The target was D2007.2, an uncharacterized protein from Caenorhabditis elegans, represented here by its MSP domain.

Target sequence: GVTVIPRVARFSIEGGLSTHTLMNHSDNRIAVKITCSDNNMYRVTPVYATVEPGQSLPLHIARITSDLIKRDRLCVNILEADGNKEAREIFKKNANTRAPASINMALEA

Starting antibody Fv: VH: QVQLVQSGAEVKKPGASVKVSCKAFGYTFTDYNMHWVRQAPGQGLEWVGWINPDNGDTKYAQKFQGRVTMTRDTSISTAYMELSRLRSDDTAVYYCARDLDDNSGHDLDVWGQGTMVTVSS VL: DIQMTQSPSSVSASVGDRVTIACRASQDILILLNWYQQRPGKAPQLLIYAASYLESGVPSRFSGSGSGTDFTLTINSLQPEDFATYYCQQDNFQGATFGGGTKLEIK

Structure prediction before any mutation:
């Protein structure tokens, strides 16, 4: 399967960076797309990526300075990737035909 | 094959308005914000603003607030930038650029070819 | 608003050289910094996003680093097609700001 560690990103109202690792334990190349419940508060890098079997991907989450305290989440969306196609293309071409697997991550301030 | 194609060069007098178009090909137009960036001859890049083509929301650089209007027509996948009360220092190449803003910030990955707007008396 | 300062404003170099271009933000922008290449007469092209991530199709001789206020773009082993102007650009969630550019010229 696929795991993300840690699955919780904690921030102060000062904001900052949180670093996470996505690990592809499966036998298949995967494409990932990361979506967020508040794109005005958080930035995620990368948003799209492919991960080879047995490889890992660093994820960075940035939060702006803000006094607004609320809970948010990221969804790590996962599809099998075939060939050398880029993740954006895989997700766009399959938007209405394949349901991705997902991992939810908590964003807490 | 993702491509942005802009309208042709314009020559305008001071005080006039110009409307530049940007037609999107090869992707779902409403999924990505569209930015406008200008470049005066021999100068650097200057951000003008963005539009969300799904809902029509805009954000403009303070310098252009009150003179710029960004619109779109989703039926023809086309974004527009209109700049009014033109001055000679508005002479520039105006670019549209697609934003990858699915949480990666304002990453302008695909640019139009540019539209030269010349303002002269 | 955030000010972006690039240095140097121009640099002369030879094919095969290593070049480093700096960008400084007037306040902390975390890693929210992009780099663009503009060849003469062409539209800009995205090279690097989020300080260090290469855009698809960008040669590995390009790299970016930095966080906070100080960022660098490095080009290892310059090629003829690398002679262009380079811009940094910040993302502050309210808009974008470009640096003044660095023109890389062939010696």
């Amino acid at each position: 399967g696929v795991t993300v560690i840690p699955r919780v990103a904690r921030f102060s109202i000062e904001g900052g960076l949180s670093t996470h690792t996505l690990m592809n334990h499966s036998d298949n190349r995967i494409a990932v797309k990361i979506t967020c419940s508040d794109n005005n508060m958080y930035r995620v890098t990368p948003v799209y990526a492919t991960v080879e079997p047995g490889q890992s991907l660093p994820l960075h989450i940035a939060r702006i300075t803000s006094d607004l305290i609320k809970r948010d989440r990221l969804c790590v969306n996962i599809l099998e990737a075939d060939g050398n196609k880029e993740a954006r293309e895989i997700f766009k071409k399959n938007a209405n035909t394949r349901a991705p697997a997902s991992i939810n991550m908590a964003l807490e301030a | 094959q993702v491509q942005l194609v802009q309208s042709g060069a314009e020559v305008k007098k001071p005080g006039a308005s110009v409307k530049v178009s940007c037609k999107a090909f090869g992707y779902t137009f409403t999924d990505y914000n569209m930015h406008w960036v200008r470049q005066a001859p021999g100068q650097g890049l200057e951000w003008v603003g963005w539009i969300n083509p799904d809902n029509g929301d805009t954000k403009y650089a303070q310098k252009f607030q009150g003179r710029v209007t960004m619109t779109r027509d989703t039926s023809i996948s086309t974004a527009y930038m209109e700049l009014s009360r033109l001055r000679s220092d508005d002479t520039a190449v105006y670019y549209c650029a697609r934003d990858l803003d699915d949480n990666s910030g304002h990453d302008l990955d695909v640019w139009g070819q540019g539209t030269m707007v010349t303002v002269s008396s | 608003d955030i000010q972006m300062t690039q240095s140097p404003s121009s640099v002369s170099a030879s094919v095969g050289d290593r070049v480093t271009i700096a960008c400084r933000a007037s306040q902390d922008i975390l890693i929210l910094l992009n780099w663009y290449q503009q060849r003469p007469g062409k539209a800009p092209q995205l090279l690097i996003y989020a300080a260090s991530y290469l855009e698809s199709g960008v040669p590995s001789r390009f790299s970016g680093s930095g966080s906070g206020t100080d960022f660098t773009l490095t080009i290892n082993s310059l090629q003829p097609e690398d002679f262009a102007t380079y811009y940094c650009q910040q993302d502050n969630f309210q808009g974008a700001t470009f640096g003044g550019g660095t023109k890389l010229e062939i010696k």

The site consisted mostly of strands and loops, including Asn39 to Tyr48 and His60 to Ile64, with Arg88 on a helix. Binder residues carry H: or L: for the heavy or light chain, target residues have no prefix, and numbering is sequential along each chain. All structures and changes in binding were computed, and none was measured in a lab.

The starting design, the initial running best, had no reliable placement on the target and so no contacts to assign. The first mutant changed H:histidine 106 to threonine and L:glutamine 94 to lysine, in CDR-H3 and CDR-L3. The prediction was just as poor, and the binder remained unplaced.

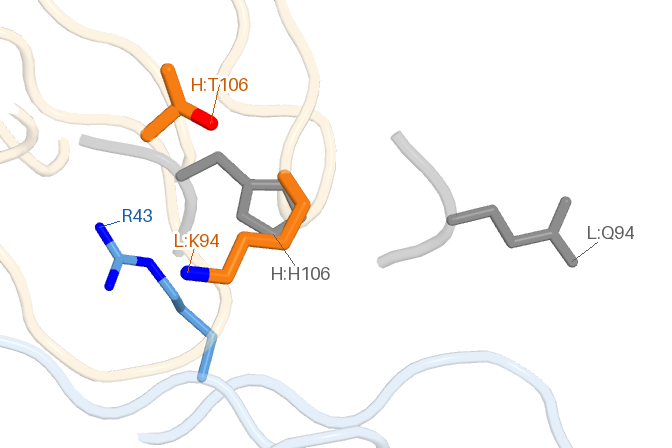
H:histidine 106 to threonine and L:glutamine 94 to lysine, with old side chains gray, new ones orange and the target's Arg43 blue. Each close-up shows one of several predicted models, with close polar atoms joined by dashes; the text follows the consensus of the predictions, so the two can differ.

Next, H:leucine 100 to serine in CDR-H3 came with L:isoleucine 29 to valine in CDR-L1. Shrinking these hydrophobic residues was expected neither to help nor to hurt.

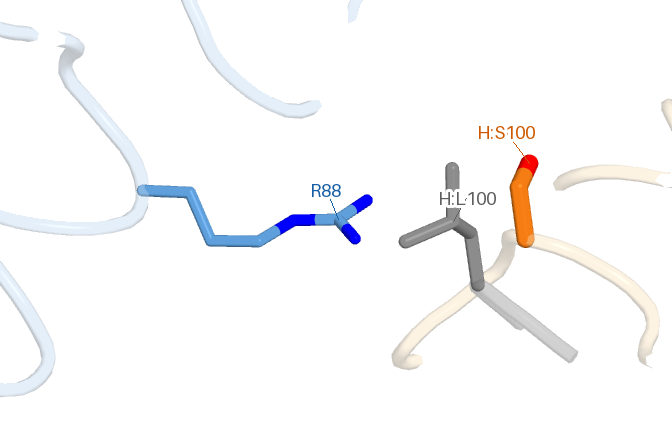
H:leucine 100 to serine, shown with Arg88.

A CDR-H3 mutant combined H:leucine 100 to glutamate, H:aspartate 101 to glycine, H:serine 104 to threonine and H:glycine 105 to proline. It came out level with the start. Moving an acid and adding a rigid proline produced no settled interface.

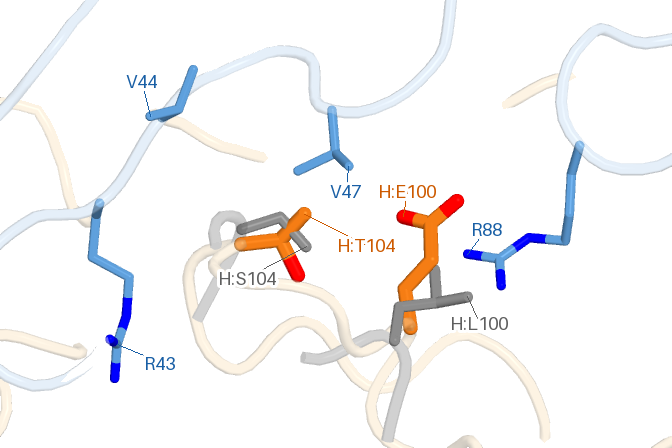
H:serine 104 to threonine and H:leucine 100 to glutamate, with Arg43, Val47 and Arg88.

H:serine 104 to methionine and H:glycine 105 to lysine put long side chains in the same loop. The prediction did not improve, and the start remained the running best.

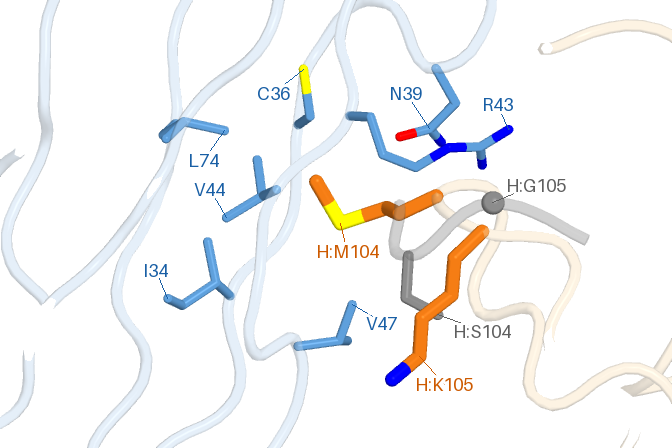
H:serine 104 to methionine and H:glycine 105 to lysine, with Asn39, Arg43 and Val47.

Another CDR-H3 mutant changed H:leucine 100 to lysine, H:aspartate 101 to glutamate, H:aspartate 102 to glutamate and H:aspartate 107 to alanine. It came out ahead in the prediction and became the running best. In the interface that emerged, H:Glu101 lay against Val47 and Tyr48 and formed a salt bridge with Arg88. H:Lys100 sat near that arginine despite their like charges, while H:Glu102 and H:Ala107 made no consistent contact. Glutamate's extra reach at H:101 may have mattered, but no substitution was tested alone.

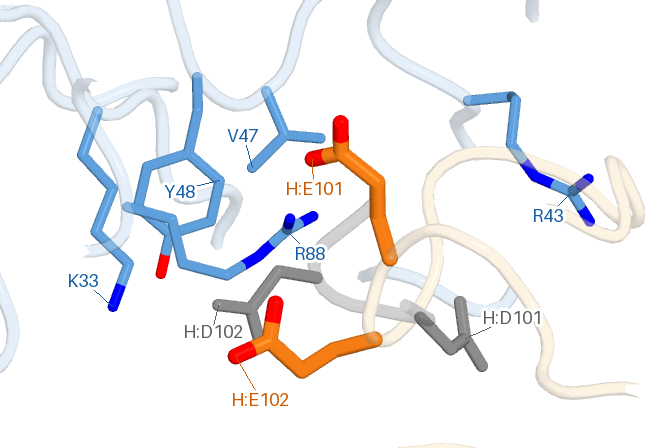
H:aspartate 101 to glutamate and H:aspartate 102 to glutamate, with Val47, Tyr48 and Arg88.

On this background came H:glutamate 101 to alanine, H:glutamate 102 to isoleucine, H:histidine 106 to tryptophan and L:tyrosine 53 to isoleucine. H:His106 had grazed Arg43. L:Tyr53, in CDR-L2, had rested against Thr45, Pro46 and His60, hydrogen bonding to His60 and to the backbone of Thr45 and Pro58. The mutant fell far behind in the prediction and lost its placement. Removing both the Arg88 salt bridge and the tyrosine's hydrogen bonds was a plausible cause.

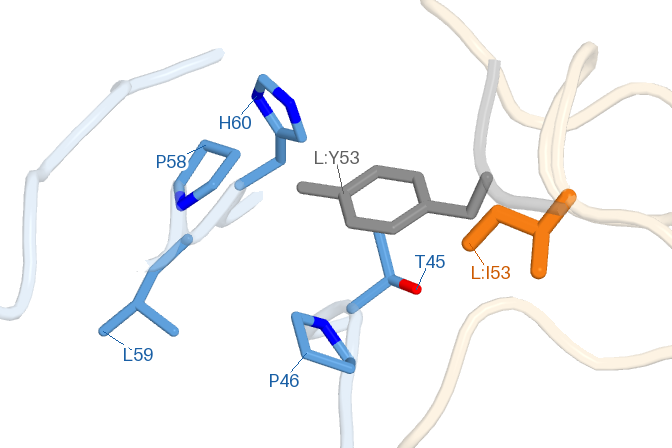
L:tyrosine 53 to isoleucine, with Thr45, Pro46, Pro58 and His60.

H:lysine 100 to glutamate reversed the charge beside Arg88, while H:serine 104 to threonine altered a residue that had brushed Arg43, Val44 and Val47. The pair was expected to hurt, and no dependable interface remained. An acid near Arg88 might have seemed attractive, and the contacts did not explain the loss.

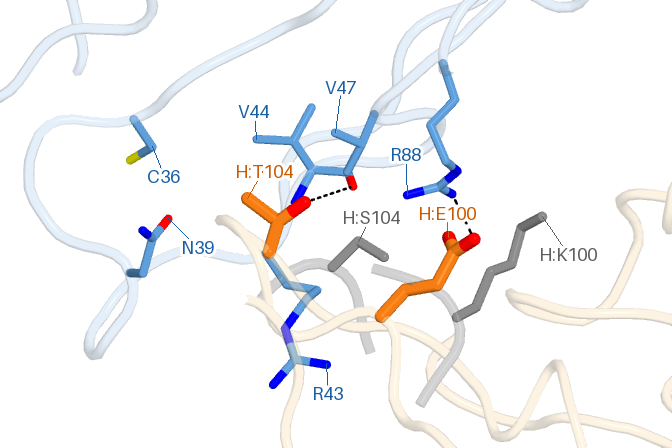
H:serine 104 to threonine and H:lysine 100 to glutamate, with Arg43, Val47 and Arg88.

The next mutant joined H:glutamate 102 to aspartate, H:serine 104 to aspartate, L:leucine 30 to serine and L:aspartate 91 to tryptophan. L:Leu30 in CDR-L1 had touched Gly16, and L:Asp91 in CDR-L3 had formed a salt bridge with Arg43. The prediction put it far behind, with its position uncertain. Replacing Arg43's acidic partner with a bulky ring was one possible reason.

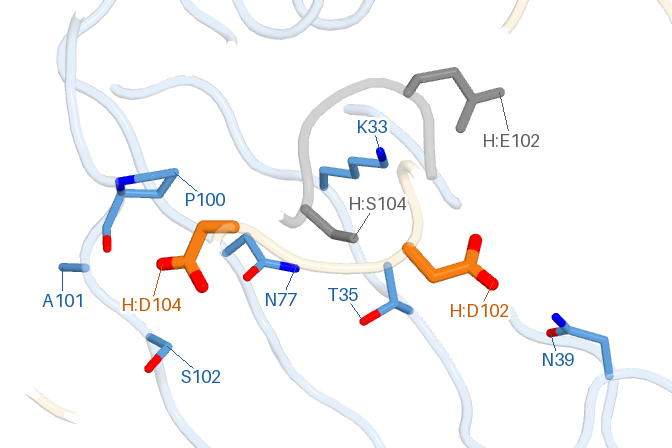
H:serine 104 to aspartate and H:glutamate 102 to aspartate, with Lys33, Thr35 and Asn39, the old binder overlaid on the new pose.

H:glutamate 101 to leucine and L:tyrosine 53 to threonine replaced partners of Arg88 and His60. Together they were expected to hurt badly, and the binder no longer settled. Leucine cannot form a salt bridge, and threonine was probably too short to stand in for tyrosine.

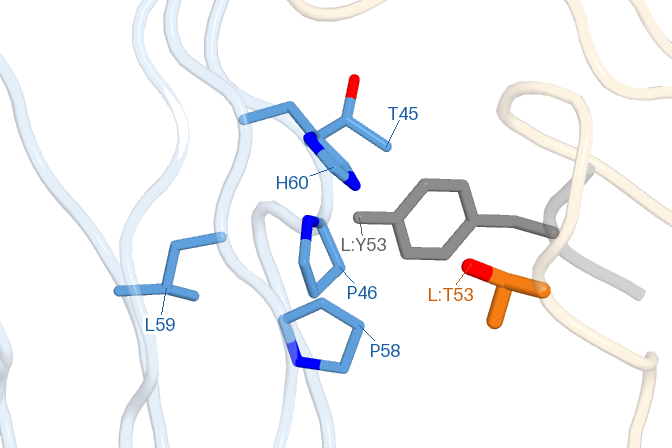
L:tyrosine 53 to threonine, with Thr45, Pro58 and His60.

H:aspartate 31 to tyrosine, at a CDR-H1 position without regular contacts, accompanied L:phenylalanine 93 to glutamate. That CDR-L3 ring had nestled against Tyr42, Arg43 and Ile64. This mutant came out far behind in the prediction, with no clear placement. Despite its arginine, the patch seemed to prefer a hydrophobic ring, although the heavy-chain substitution could have contributed.

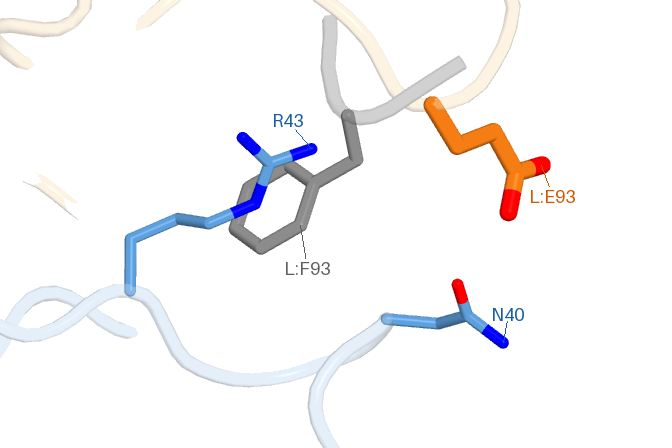
L:phenylalanine 93 to glutamate, with Asn40 and Arg43, the old binder overlaid on the new pose.

H:asparagine 103 to aspartate changed a residue lying against Asn39, and L:aspartate 91 to tryptophan again replaced Arg43's partner. The combination was expected to hurt greatly, and the interface became uncertain. Both mutants carrying L:Trp91 had fared badly, which suggested, without isolating it, a role for the salt bridge.

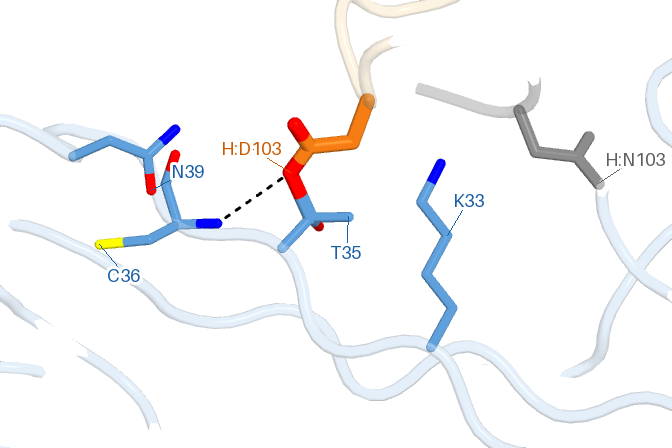
H:asparagine 103 to aspartate, with Lys33, Thr35 and Asn39, the old binder overlaid on the new pose.

H:histidine 106 to threonine and H:aspartate 109 to alanine altered CDR-H3 residues that had only skimmed Arg43 and Arg88, respectively. The mutant came out ahead in the prediction and became the running best. H:Thr106 still skimmed Arg43, H:Ala109 had no regular contact, and H:Arg98 no longer sat close to Arg88, perhaps easing repulsion. The same threonine had brought no gain in the first mutant, so context or its companion substitution probably mattered.

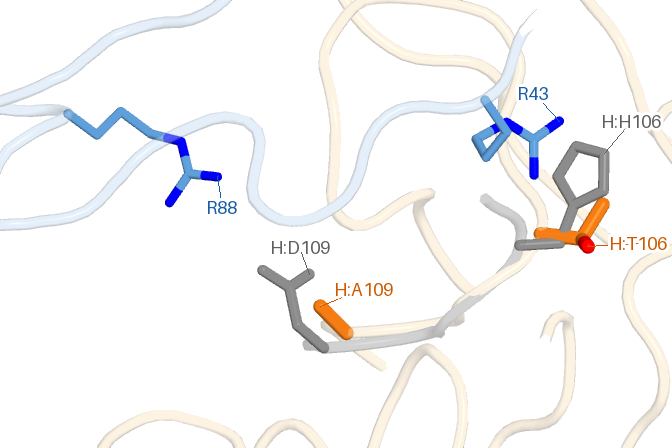
H:histidine 106 to threonine and H:aspartate 109 to alanine, with Arg43 and Arg88.

H:lysine 100 to leucine and H:glutamate 102 to aspartate restored two starting residues. The lysine had remained near Arg88, and the glutamate by now hydrogen bonded to Tyr48. The prediction was about even, so the running best stayed. The like-charge pairing and the hydrogen bond both vanished, possibly offsetting each other, and L:Phe93 gained contact with Ala62. This hinted that H:Glu101 or H:Ala107 had mattered more when the interface first emerged.

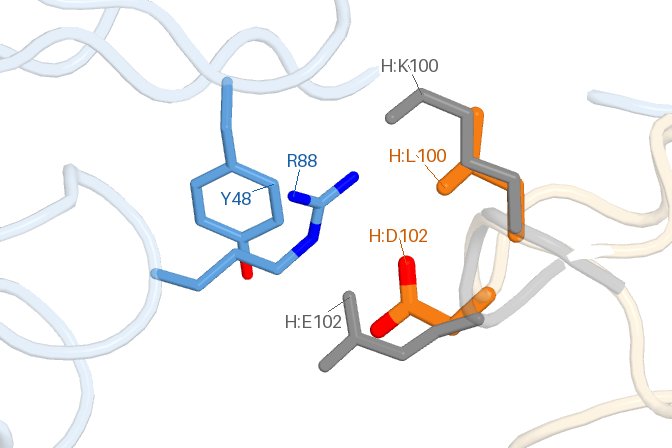
H:glutamate 102 to aspartate and H:lysine 100 to leucine, with Tyr48 and Arg88.

L:isoleucine 31 to tyrosine was paired with L:phenylalanine 93 to isoleucine. L:Ile31 in CDR-L1 had touched Leu17 and His60, while L:Phe93 had covered Asn40, Tyr42, Arg43 and Ile64. This mutant probably came out behind in the prediction. L:Tyr31 added hydrogen bonds to Thr45 and the target backbone, and others formed around Arg43. However, L:Ile93 kept only Asn40, L:Tyr53 lost His60, and L:Tyr49 lost Thr45. The new bonds apparently did not repay those losses.

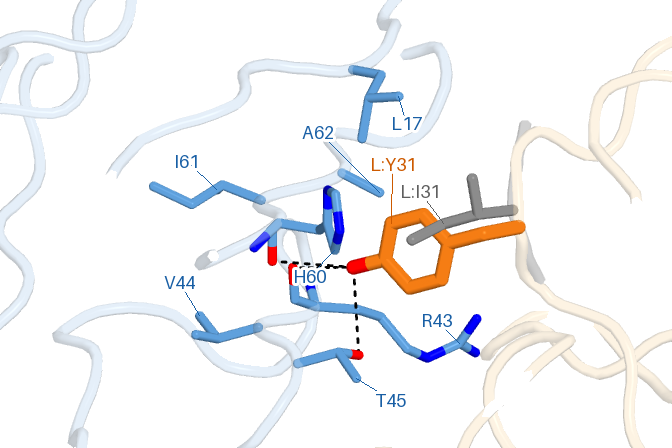
L:isoleucine 31 to tyrosine, with Leu17, Arg43, Thr45 and His60.

H:lysine 100 to tyrosine and L:tyrosine 53 to threonine put a ring beside Arg88 and removed the one lying on Thr45, Pro46 and His60. The result was far behind in the prediction, without a reliable placement. Since H:100 had tolerated leucine, suspicion fell on losing L:Tyr53, though the new ring may also have fitted poorly.

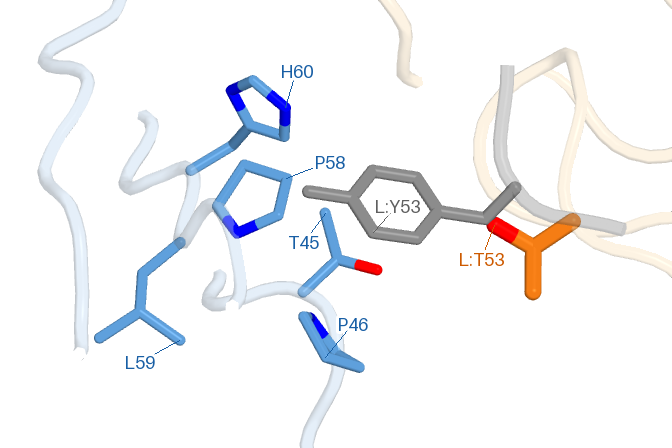
L:tyrosine 53 to threonine, with Thr45, Pro46 and His60.

H:glycine 105 to asparagine came with L:glutamine 94 to lysine. The glycine had lightly touched Arg43, and the glutamine had no consistent partner. These substitutions were expected to help, and both entered the running best. H:Asn105 made a backbone hydrogen bond with Arg43 and H:Thr106 settled against that arginine, while L:Lys94 stayed free. A closer fit of CDR-H3 around Arg43 seemed likely, although an indirect effect of the lysine remained possible.

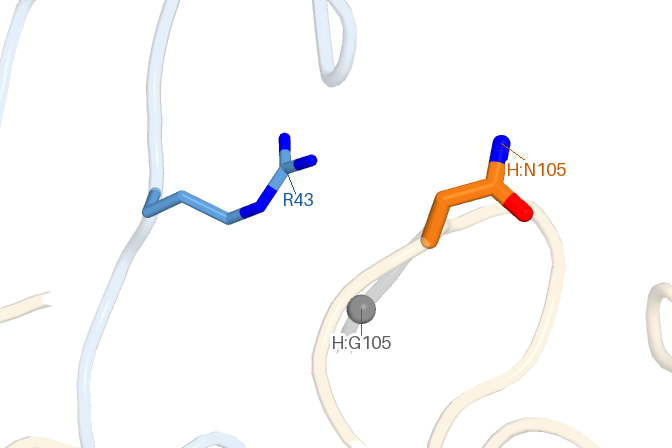
H:glycine 105 to asparagine, shown with Arg43.

H:asparagine 105 to glutamate and L:tyrosine 53 to isoleucine replaced residues that had hydrogen bonded to Arg43 and His60, respectively. The prediction placed this mutant far behind. H:Glu105 gained a salt bridge with Arg43 and H:Tyr32 reached Arg88, but L:Ile53 only grazed Thr45, and H:Glu101 lost its salt bridge. The new charge pair apparently could not compensate for the weakened contacts elsewhere.

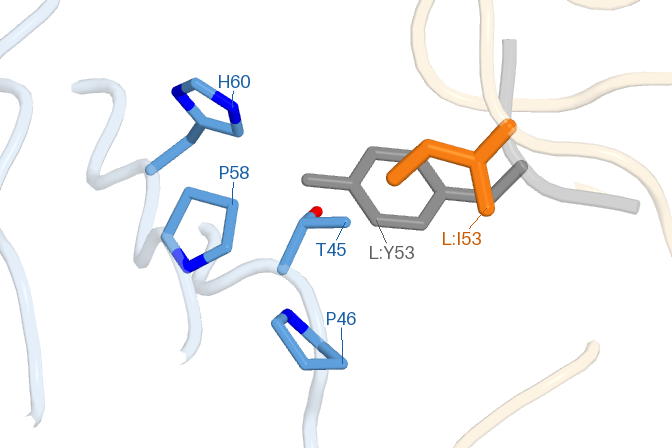
L:tyrosine 53 to isoleucine, with Thr45, Pro58 and His60.

The best design overall therefore carried H:Lys100, H:Glu101, H:Glu102, H:Asn105, H:Thr106, H:Ala107, H:Ala109 and L:Lys94. It came out far ahead of the start in the prediction, with moderate confidence in its modelled interface.

Final sequence: VH: QVQLVQSGAEVKKPGASVKVSCKAFGYTFTDYNMHWVRQAPGQGLEWVGWINPDNGDTKYAQKFQGRVTMTRDTSISTAYMELSRLRSDDTAVYYCARDKEENSNTALAVWGQGTMVTVSS VL: DIQMTQSPSSVSASVGDRVTIACRASQDILILLNWYQQRPGKAPQLLIYAASYLESGVPSRFSGSGSGTDFTLTINSLQPEDFATYYCQQDNFKGATFGGGTKLEIK

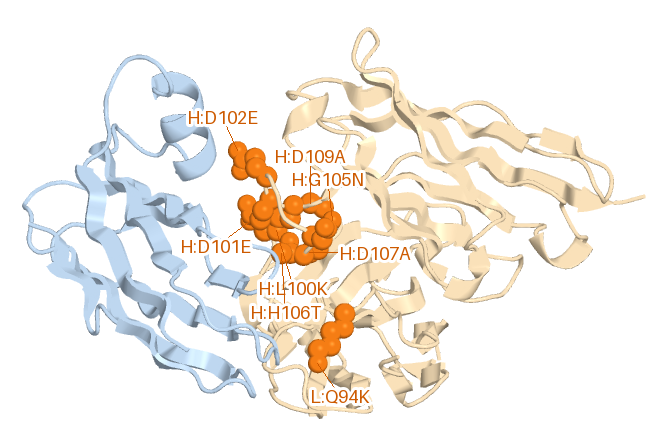
The final complex, with the target pale blue, the binder pale orange and side chains that differ from the start as orange spheres.

Against this target, the predictions favored acidic partners for two arginines: H:Glu101 for Arg88 and L:Asp91 for Arg43. They also favored aromatic rings, with L:Tyr53 resting on Thr45 and hydrogen bonding to His60, and L:Phe93 covering Met41, Tyr42, Arg43 and Ile64. Around these, hydrophobic L:Leu30, L:Ile31 and L:Leu32 lay on the strands, while polar H:Glu102, H:Asn103, H:Asn105 and H:Thr106 met Tyr48, Asn39 and Arg43.

The predictions disfavored replacing either salt-bridging acid with a nonpolar residue, trading either ring for a smaller or charged side chain, and gaining new polar bonds at the expense of these contacts. Because every mutant combined substitutions, each single-position preference remained an inference.